# Nanobody design against a Bacillaceae PilZ domain-containing protein

The surface covered by the starting binder consisted mainly of an aromatic-rich loop near the target's N-terminus and one face of a helix near its C-terminus. The target was a PilZ domain-containing protein from Bacillaceae, and the binder was a 125-residue nanobody (VHH).

Target sequence: MGDRRYKRNEAFRYDFGKPLNCEYRQIKVVHDNIEIKSAPNAGEILNISPNGLQLSSEKGNRNLKNGEKVEFTFTLATEPFVMIGEVVWEKNEFHSTLYGVKFLTLGMEKAIVDDLKKFAKNQLKK

Starting nanobody: EVQLLESGGGLVQPGGSLRLSCAASGRTSSIQAMGWFRQAPGKGREFVATIMIILELTYYGDSVKGRFTISRDNSKNTAYLQMNSLRAEDTAVYYCAAAPSPGSGIPRASFYEYWGQGTQVTVSS

This is the structural model for those sequences.
């Protein structure tokens, strides 16, 4: 539960308050260099940083496992992001399962921060 | 722990200006938003302004927009509130507040974990 979640590279996490909807797909490697994606599952993002996110998924959905590779599609302010992440922890709740995810897709940190700025401006105007 | 100390309050005539300071000490690296709330006698706390540090965004309450400016000196872990065109209704105790993260809850007092003791601003009418 710890201090490692707040390393220098994860200087902040944006707390959405109301979760942000997303889709996610499990990625499995069935042969050398061949990846198969699952059907889309609906999920909710509770918070996001440039380096990861926290996912909430209803108990009816497929469970993810630590180490599992997952594709996330979500929109902050403008165009959708498609990010590959790895599940690093899970926690069961009454109606959902929470997952900590670190992004494996590189080079998107600035784009996430820039779109978060746009999102925050739109949210706080109202 | 984080400690916040306000300064710069005082008595000013309508139309005048004041600059408030909020110095943060302790585990200041955990602060990602700093801002100001105010409380007039007999009223609840009202959101005044906040700066989100990493996102480099400022947000203002409607009653002060255009008159107040929030800024921050990263090297001193200090936030400033420049208050111009002061009015009698600006009379209040001004509290500095800080939060460990940005988020949609910025205008709400419950979003902030750390609070100063307050500094009195009085606009004589």
């Amino acid at each position: 539960m710890g201090d490692r979640r707040y390393k220098r590279n994860e200087a902040f996490r944006y707390d959405f308050g109301k979760p942000l909807n997303c889709e996610y797909r499990q990625i499995k490697v069935v042969h050398d260099n061949i990846e198969i994606k699952s059907a889309p599952n609906a999920g909710e993002i509770l918070n996001i940083s440039p380096n990861g996110l926290q996912l909430s998924s209803e108990k009816g959905n497929r469970n993810l496992k630590n180490g599992e590779k997952v594709e996330f599609t979500f929109t902050l302010a403008t165009e959708p992001f498609v990010m590959i992440g790895e599940v690093v922890w899970e926690k069961n709740e009454f109606h959902s399962t929470l997952y900590g995810v670190k992004f494996l897709t590189l080079g998107m940190e600035k784009a996430i921060v820039d779109d978060l700025k746009k999102f925050a401006k739109n949210q706080l105007k109202k | 722990e984080v400690q916040l100390l306000e300064s710069g309050g005082g008595l000013v005539q309508p139309g005048g200006s004041l600059r408030l300071s909020c110095a943060a000490s302790g585990r200041t690296s955990s602060i990602q938003a700093m801002g100001w709330f105010r409380q007039a006698p007999g009223k609840g706390r009202e959101f005044v302004a906040t700066i989100m540090i990493i996102l480099e965004l400022t947000y203002y309450g409607d009653s002060v927009k255009g008159r107040f400016t929030i800024s921050r000196d990263n090297s001193k872990n200090t936030a400033y509130l420049q208050m111009n065109s002061l009015r009698a209704e600006d009379t209040a105790v001004y509290y500095c507040a800080a939060a460990p993260s940005p988020g949609s809850g910025i205008p709400r007092a419950s979003f902030y974990e750390y609070w100063g003791q307050g500094t009195q601003v009085t606009v004589s009418s």

All structures and binding effects described here were computed, and only experiments could confirm them. Residues are numbered sequentially along each chain, not by an antibody scheme. Every mutation was made in the binder, and each trial was built on and compared with the reference, the best design up to that point.

At the start, the binder's CDR2 lay against target F12 and Y14 in the loop and K117, K121 and L124 in the helix. CDR3 ran alongside the loop, pairing backbones with target D15, and also reached target L124. CDR1 met target F12 through its Q32.

## Trial 1: L57F, S104N

The L57F/S104N variant was predicted to bind the target more avidly than the reference. In CDR3, S104 had hydrogen-bonded to the backbone of target D15 and F16. Asparagine kept those bonds, added one to target Y14, and nestled against target Y14, F16 and Q123. Its longer polar side chain appeared to suit this meeting point of loop and helix.

In CDR2, L57 had rested on target K117 and K121, whereas the phenylalanine covered A120, K121 and L124. Binder I106 also gained contact with target L124. Neither mutation could be credited alone, and both were carried into the new reference.

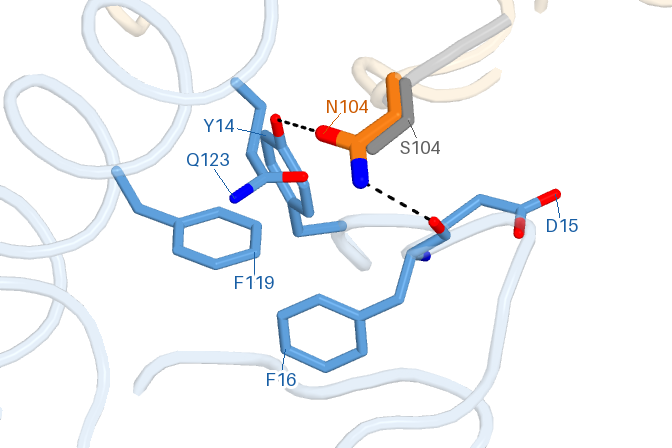
S104N beside target Y14, D15, F16, F119 and Q123, with the old side chain in gray, the new one in orange and target residues in blue. Dashes in these pictures mark polar contacts in a single prediction; the discussion ignores those that don't recur across predictions.

## Trial 2: I54E, T58I, N104L, F111W

With I54E, T58I, N104L and F111W, the binder was expected to bind far less tightly than the reference. It could not be placed reliably on the target, so its contacts were unknown. I54E put a charge where CDR2 had lain against the ring of target F12, and N104L removed the side chain's ability to hydrogen-bond. Either was a plausible cause. Binder T58 had made no lasting contact and F111 had only grazed target D15, though their mutations could not be cleared. All were discarded.

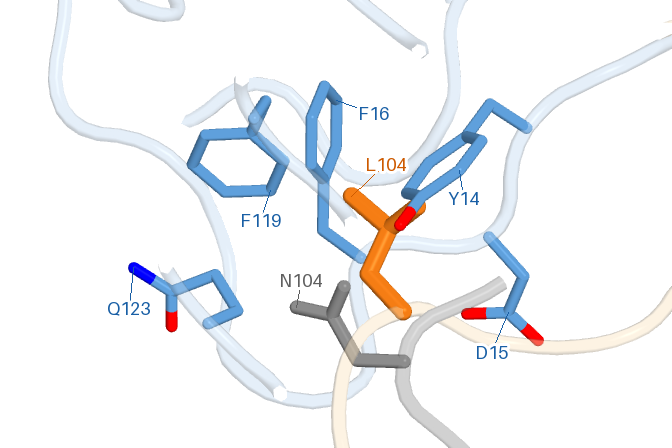
N104L, with the variant laid onto the reference pose, near target Y14, D15, F16, F119 and Q123.

## Trial 3: E56Q, P107Y

Relative to the reference, E56Q with P107Y was predicted to be strongly detrimental to binding. No dependable binding geometry emerged. E56 in CDR2 had only brushed target K117, while P107 in CDR3 had sat against target L124. Losing a negative charge near the lysine may have mattered, as may replacing a compact, rigid proline with a large aromatic residue. The reference stayed as it was.

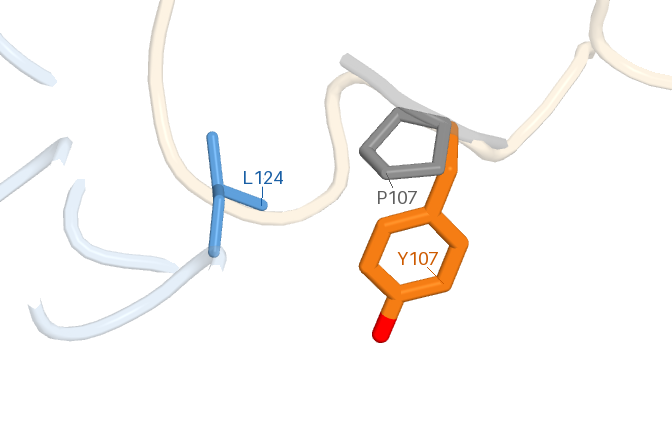
P107Y near target L124, with the variant superimposed on the reference pose.

## Trial 4: G103F

The G103F variant was computed to bind much less strongly than the reference. The model could not settle on a bound arrangement. Binder G103 had made only glancing contact with target Y14 and D15, but it lay between the CDR3 residues that paired with the backbone of D15. This stretch probably needed glycine's small size or backbone freedom, so G103 was retained.

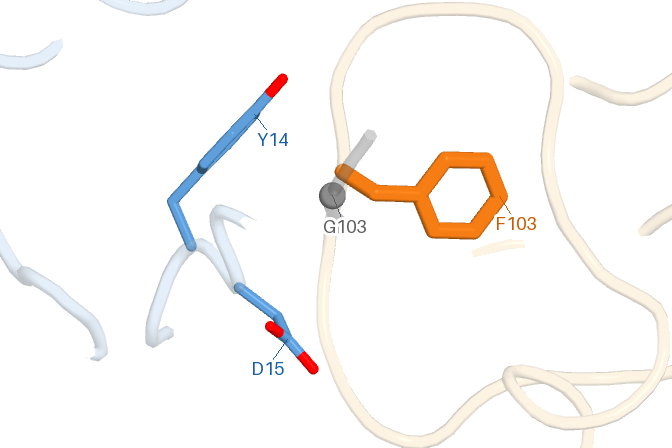
G103F near target Y14 and D15, with the variant overlaid on the reference pose.

## Trial 5: P102G

Swapping in P102G left the nanobody a stronger predicted binder. The proline, in CDR3, had leaned on target F12, R13 and Y14 and paired backbones with D15. Glycine gave up that packing but formed backbone hydrogen bonds with both R13 and D15. Elsewhere, binder Q32 lost a hydrogen bond to the backbone of target A11.

Proline has no backbone NH to donate and restricts the chain's shape, so removing it probably let CDR3 pair more fully with the target loop. This variant became the reference.

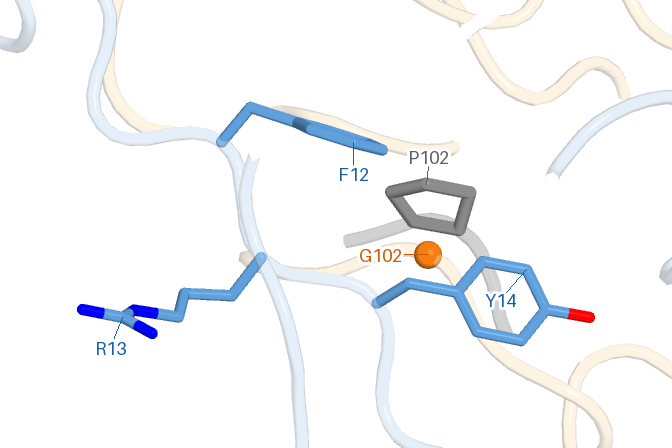
P102G beside target F12, R13 and Y14.

## Trial 6: L55I, S101N, N104I, P107T

The variant carrying L55I, S101N, N104I and P107T was predicted to bind far less avidly than the reference. At binder position 55, isoleucine kept contact with target V113 and L116 and gained packing and a backbone hydrogen bond at K117, but it let go of F12 and Y14. Binder I104 still paired with target D15 and touched Q123 and now L124, yet it lost the asparagine's hydrogen bonds and packing with Y14 and F16.

Binder T107 only skimmed target L124, and N101 kept a faint contact with target R13 while losing the one with D15. The common thread appeared to be a looser hold on the target's aromatic loop, although no mutation was isolated. None was kept.

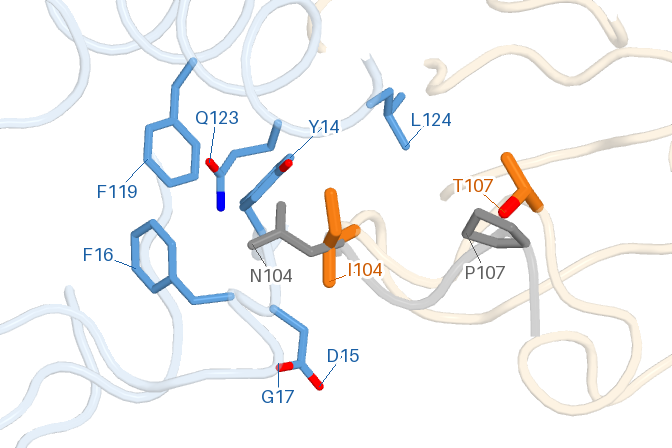
N104I and P107T with target Y14, D15, F16, F119, Q123 and L124.

## Trial 7: S29F

In the prediction, the S29F variant bound about as tightly as the reference. Neither serine nor phenylalanine at this CDR1 position made a persistent contact with the target, so the added ring apparently had nothing to rest on. The mutation was not adopted here.

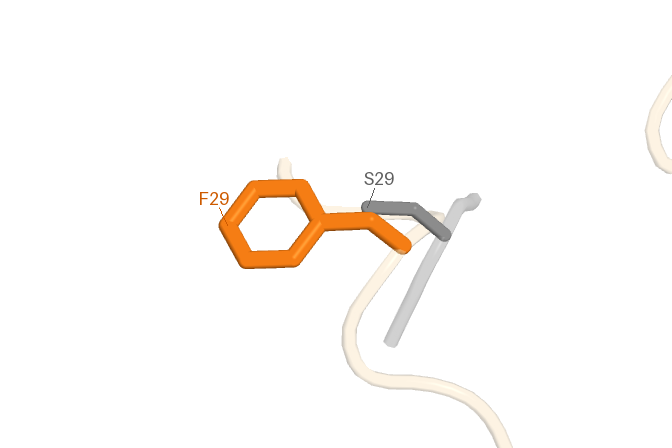
S29F, with no target residue close enough to be drawn.

## Trial 8: Q32R, E56D, S101E, G103T

Together, Q32R, E56D, S101E and G103T were expected to be highly detrimental relative to the reference. Their effect on contacts could not be read, because the modelled complex was unreliable. Binder Q32 had lain against target F12, the backbone of E56 had hydrogen-bonded to target K117, and S101 had lightly touched target R13 and D15. New charges beside the loop may have been unfavorable. G103T also removed the glycine that had looked important in trial 4. The set was dropped.

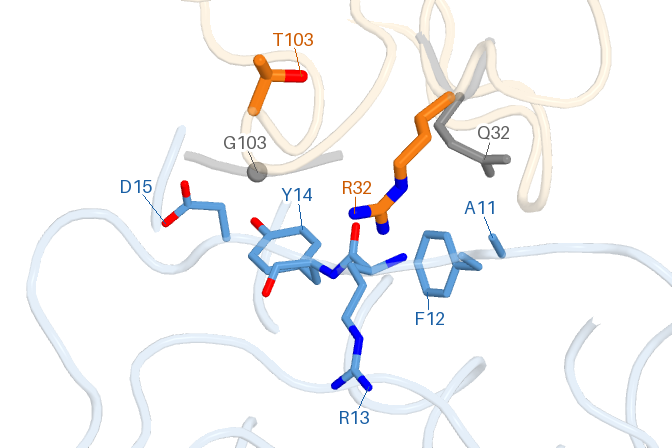
Q32R and G103T, with the variant laid onto the reference pose, near target A11, F12, R13, Y14 and D15.

## Trial 9: L55V, G103Y

The L55V/G103Y variant was modelled as binding much less strongly than the reference. No trustworthy pose was found. Binder L55 had bridged target F12 and Y14 in the loop and V113 and L116 in the helix, a gap that the shorter valine might not span. However, an aromatic residue at binder position 103 had been enough for a large predicted loss in trial 4, so valine's share was unclear. Neither mutation went forward.

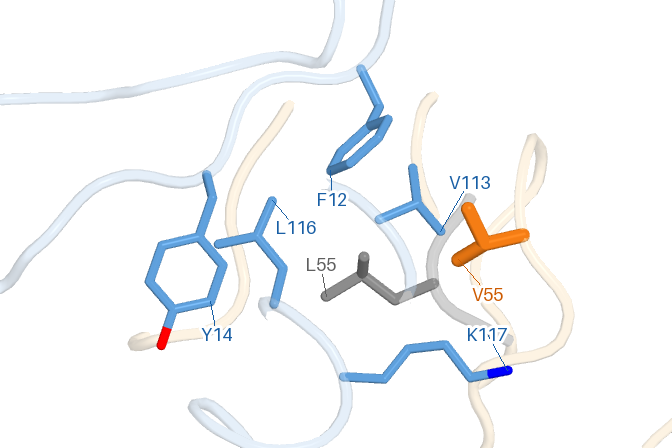
L55V with target F12, Y14, V113, L116 and K117.

## Trial 10: P107R

Swapping in P107R made the nanobody a far weaker predicted binder. The proline had offered a small nonpolar surface to target L124, and with arginine the binder's placement became uncertain. The long, charged side chain may have been hard to accommodate among the surrounding residues of this design. The reference was unchanged.

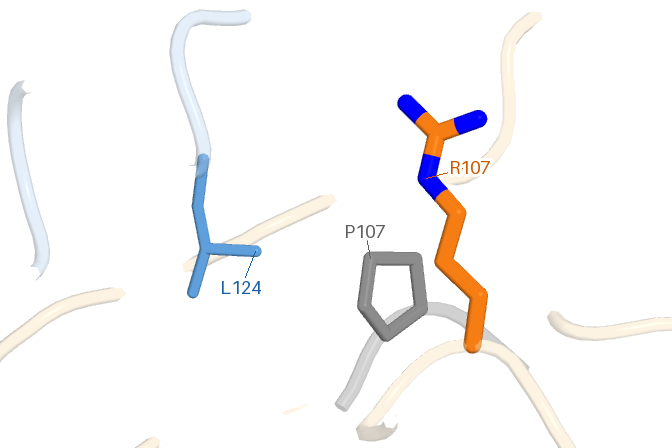
P107R beside target L124.

## Trial 11: Y59V, P107R

The Y59V/P107R variant was predicted to bind about as well as the reference. In CDR2, Y59 had both touched target L124 and hydrogen-bonded to its backbone. Valine kept only the packing, and binder R107 now made a hydrogen bond to that backbone. Binder M52 lost contact with target Y14.

Compared with trial 10, Y59V offset the predicted cost of the arginine. Removing the tyrosine may have freed space and a hydrogen-bond partner at the end of the target helix. With no net gain, the pair was not kept.

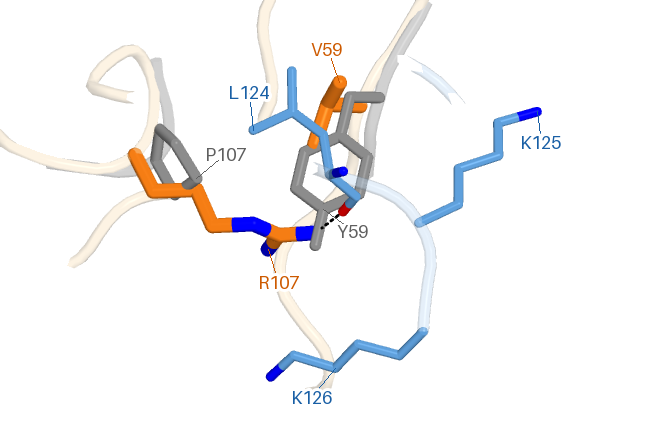
Y59V and P107R near target L124, K125 and K126.

## Trial 12: S29F, F57L, T58E, G102V

The combination of S29F, F57L, T58E and G102V was computed to bind more tightly than the reference. Binder V102 preserved the backbone pairing with target R13 and D15 and restored packing against F12 and Y14. Valine thus seemed to combine a free backbone NH, like glycine's, with a nonpolar surface, like proline's.

CDR1 also engaged the target's N-terminal helix. Binder F29, which had found no partner in trial 7, lay against target K7. The backbones of binder T28 and I31 hydrogen-bonded to target R8, and binder Q32 bonded to the backbone of R8.

Back as leucine, binder residue 57 kept target A120 and K121 but released L124, while E58, like the threonine before it, had no stable contact. Binder M52 and N104 lost their packing against target Y14, and I106 lost its contact with target L124. The gain could not be assigned to one mutation, and all four entered the new reference.

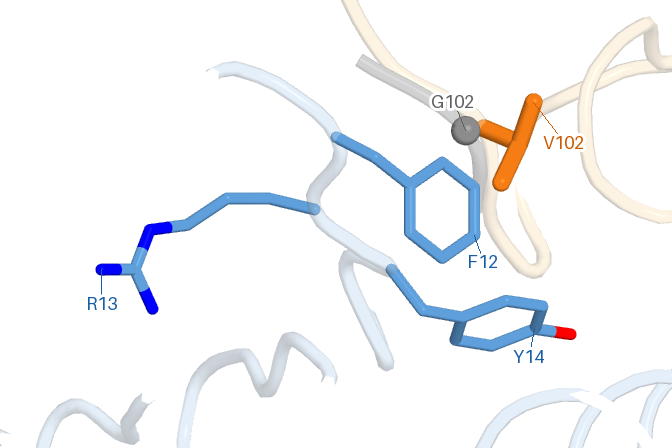
G102V beside target F12, R13 and Y14.

## Trial 13: Y59V

Relative to the reference, Y59V was predicted to be roughly neutral for binding. Valine again kept contact with target L124 without the tyrosine's hydrogen bond to its backbone, and binder I106 regained contact with L124. Either that bond was worth little or the extra packing made up for it. Y59 was retained.

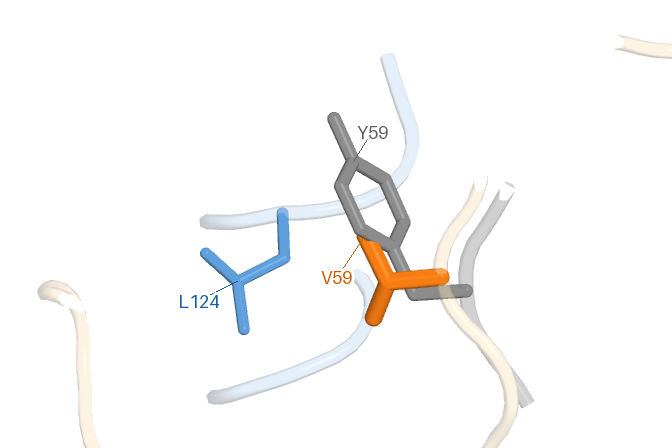
Y59V beside target L124.

## Trial 14: L55V, E56D

The L55V/E56D variant was expected to bind far less strongly than the reference. It yielded no credible bound structure. Binder L55 had been wedged among target F12, Y14, L116 and K117, and the backbone of E56 had hydrogen-bonded to K117. Both mutations shortened a side chain, which may have unseated this part of CDR2. Each had appeared in an earlier variant with a large predicted loss, but neither was tested alone. Both were discarded.

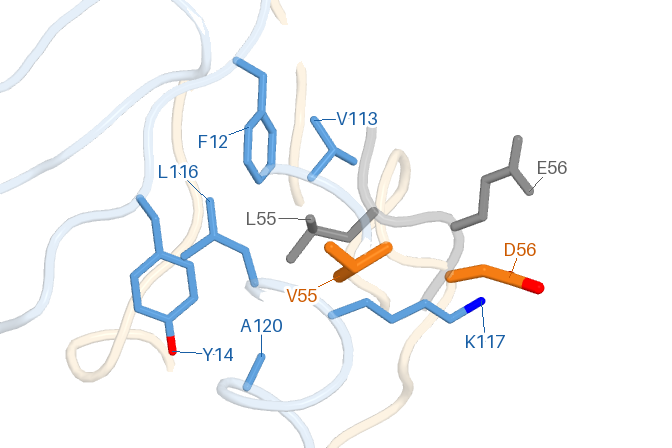
L55V and E56D with target F12, Y14, V113, L116, K117 and A120.

## Trial 15: P107H

Swapping in P107H left the nanobody an about equally good binder in the prediction. Histidine did not hold the proline's contact with target L124, but binder I106 picked up L124 and binder N104 regained packing against target Y14. The proline's own contact therefore appeared replaceable. The reference stood.

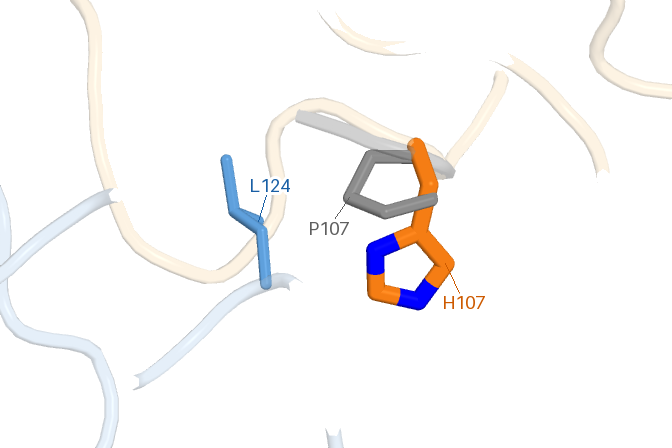
P107H near target L124.

## The best design

The best design was the one from trial 12, with far stronger predicted binding than the starting nanobody and a confidently modelled interface. It differed from the start by S29F, T58E, P102V and S104N, as position 57 had returned to leucine.

Final sequence: EVQLLESGGGLVQPGGSLRLSCAASGRTFSIQAMGWFRQAPGKGREFVATIMIILELEYYGDSVKGRFTISRDNSKNTAYLQMNSLRAEDTAVYYCAAAPSVGNGIPRASFYEYWGQGTQVTVSS

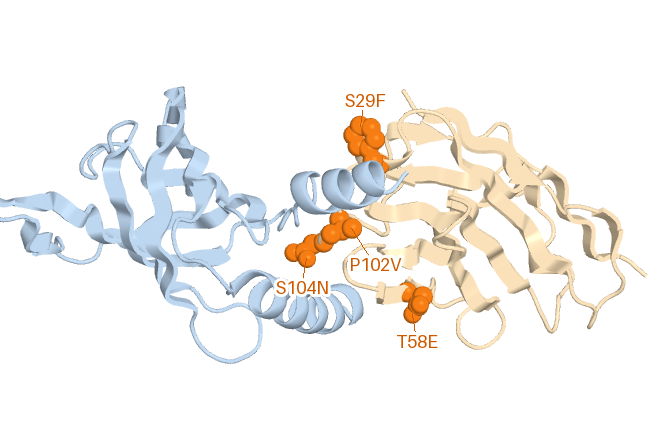
The whole final complex, with the target in pale blue, the binder in pale orange and the side chains that differ from the start as orange spheres.

## What this target wants from a binder

The predictions favored a CDR3 that paired backbones with the target loop at R13 and D15. This called for a residue with a free backbone NH at binder position 102, such as glycine or valine, with valine also covering target F12 and Y14. Glycine was preferred at 103. Asparagine at 104 supplied polar contacts with target Y14 and F16.

In CDR2, the favored designs kept nonpolar side chains: I54 against target F12, L55 between the loop and the C-terminal helix, and leucine or phenylalanine at 57 over target A120 and K121. They also kept E56 beside target K117. In the best design, CDR1 added F29 against target K7 and hydrogen bonds to target R8. Binder I53 and I54 also touched R8, while framework R72 placed a like charge near it, a possible liability that was not tested.

Around target L124, the predictions tolerated valine at binder position 59 or histidine at 107. The clearest things to avoid were phenylalanine at 103 and arginine at 107 while Y59 was present. Other replacements at 103, aliphatic residues at 104, valine or isoleucine at 55, a charge at 54, tyrosine at 107 and replacements of E56 were also suspect, although each was seen only alongside other mutations.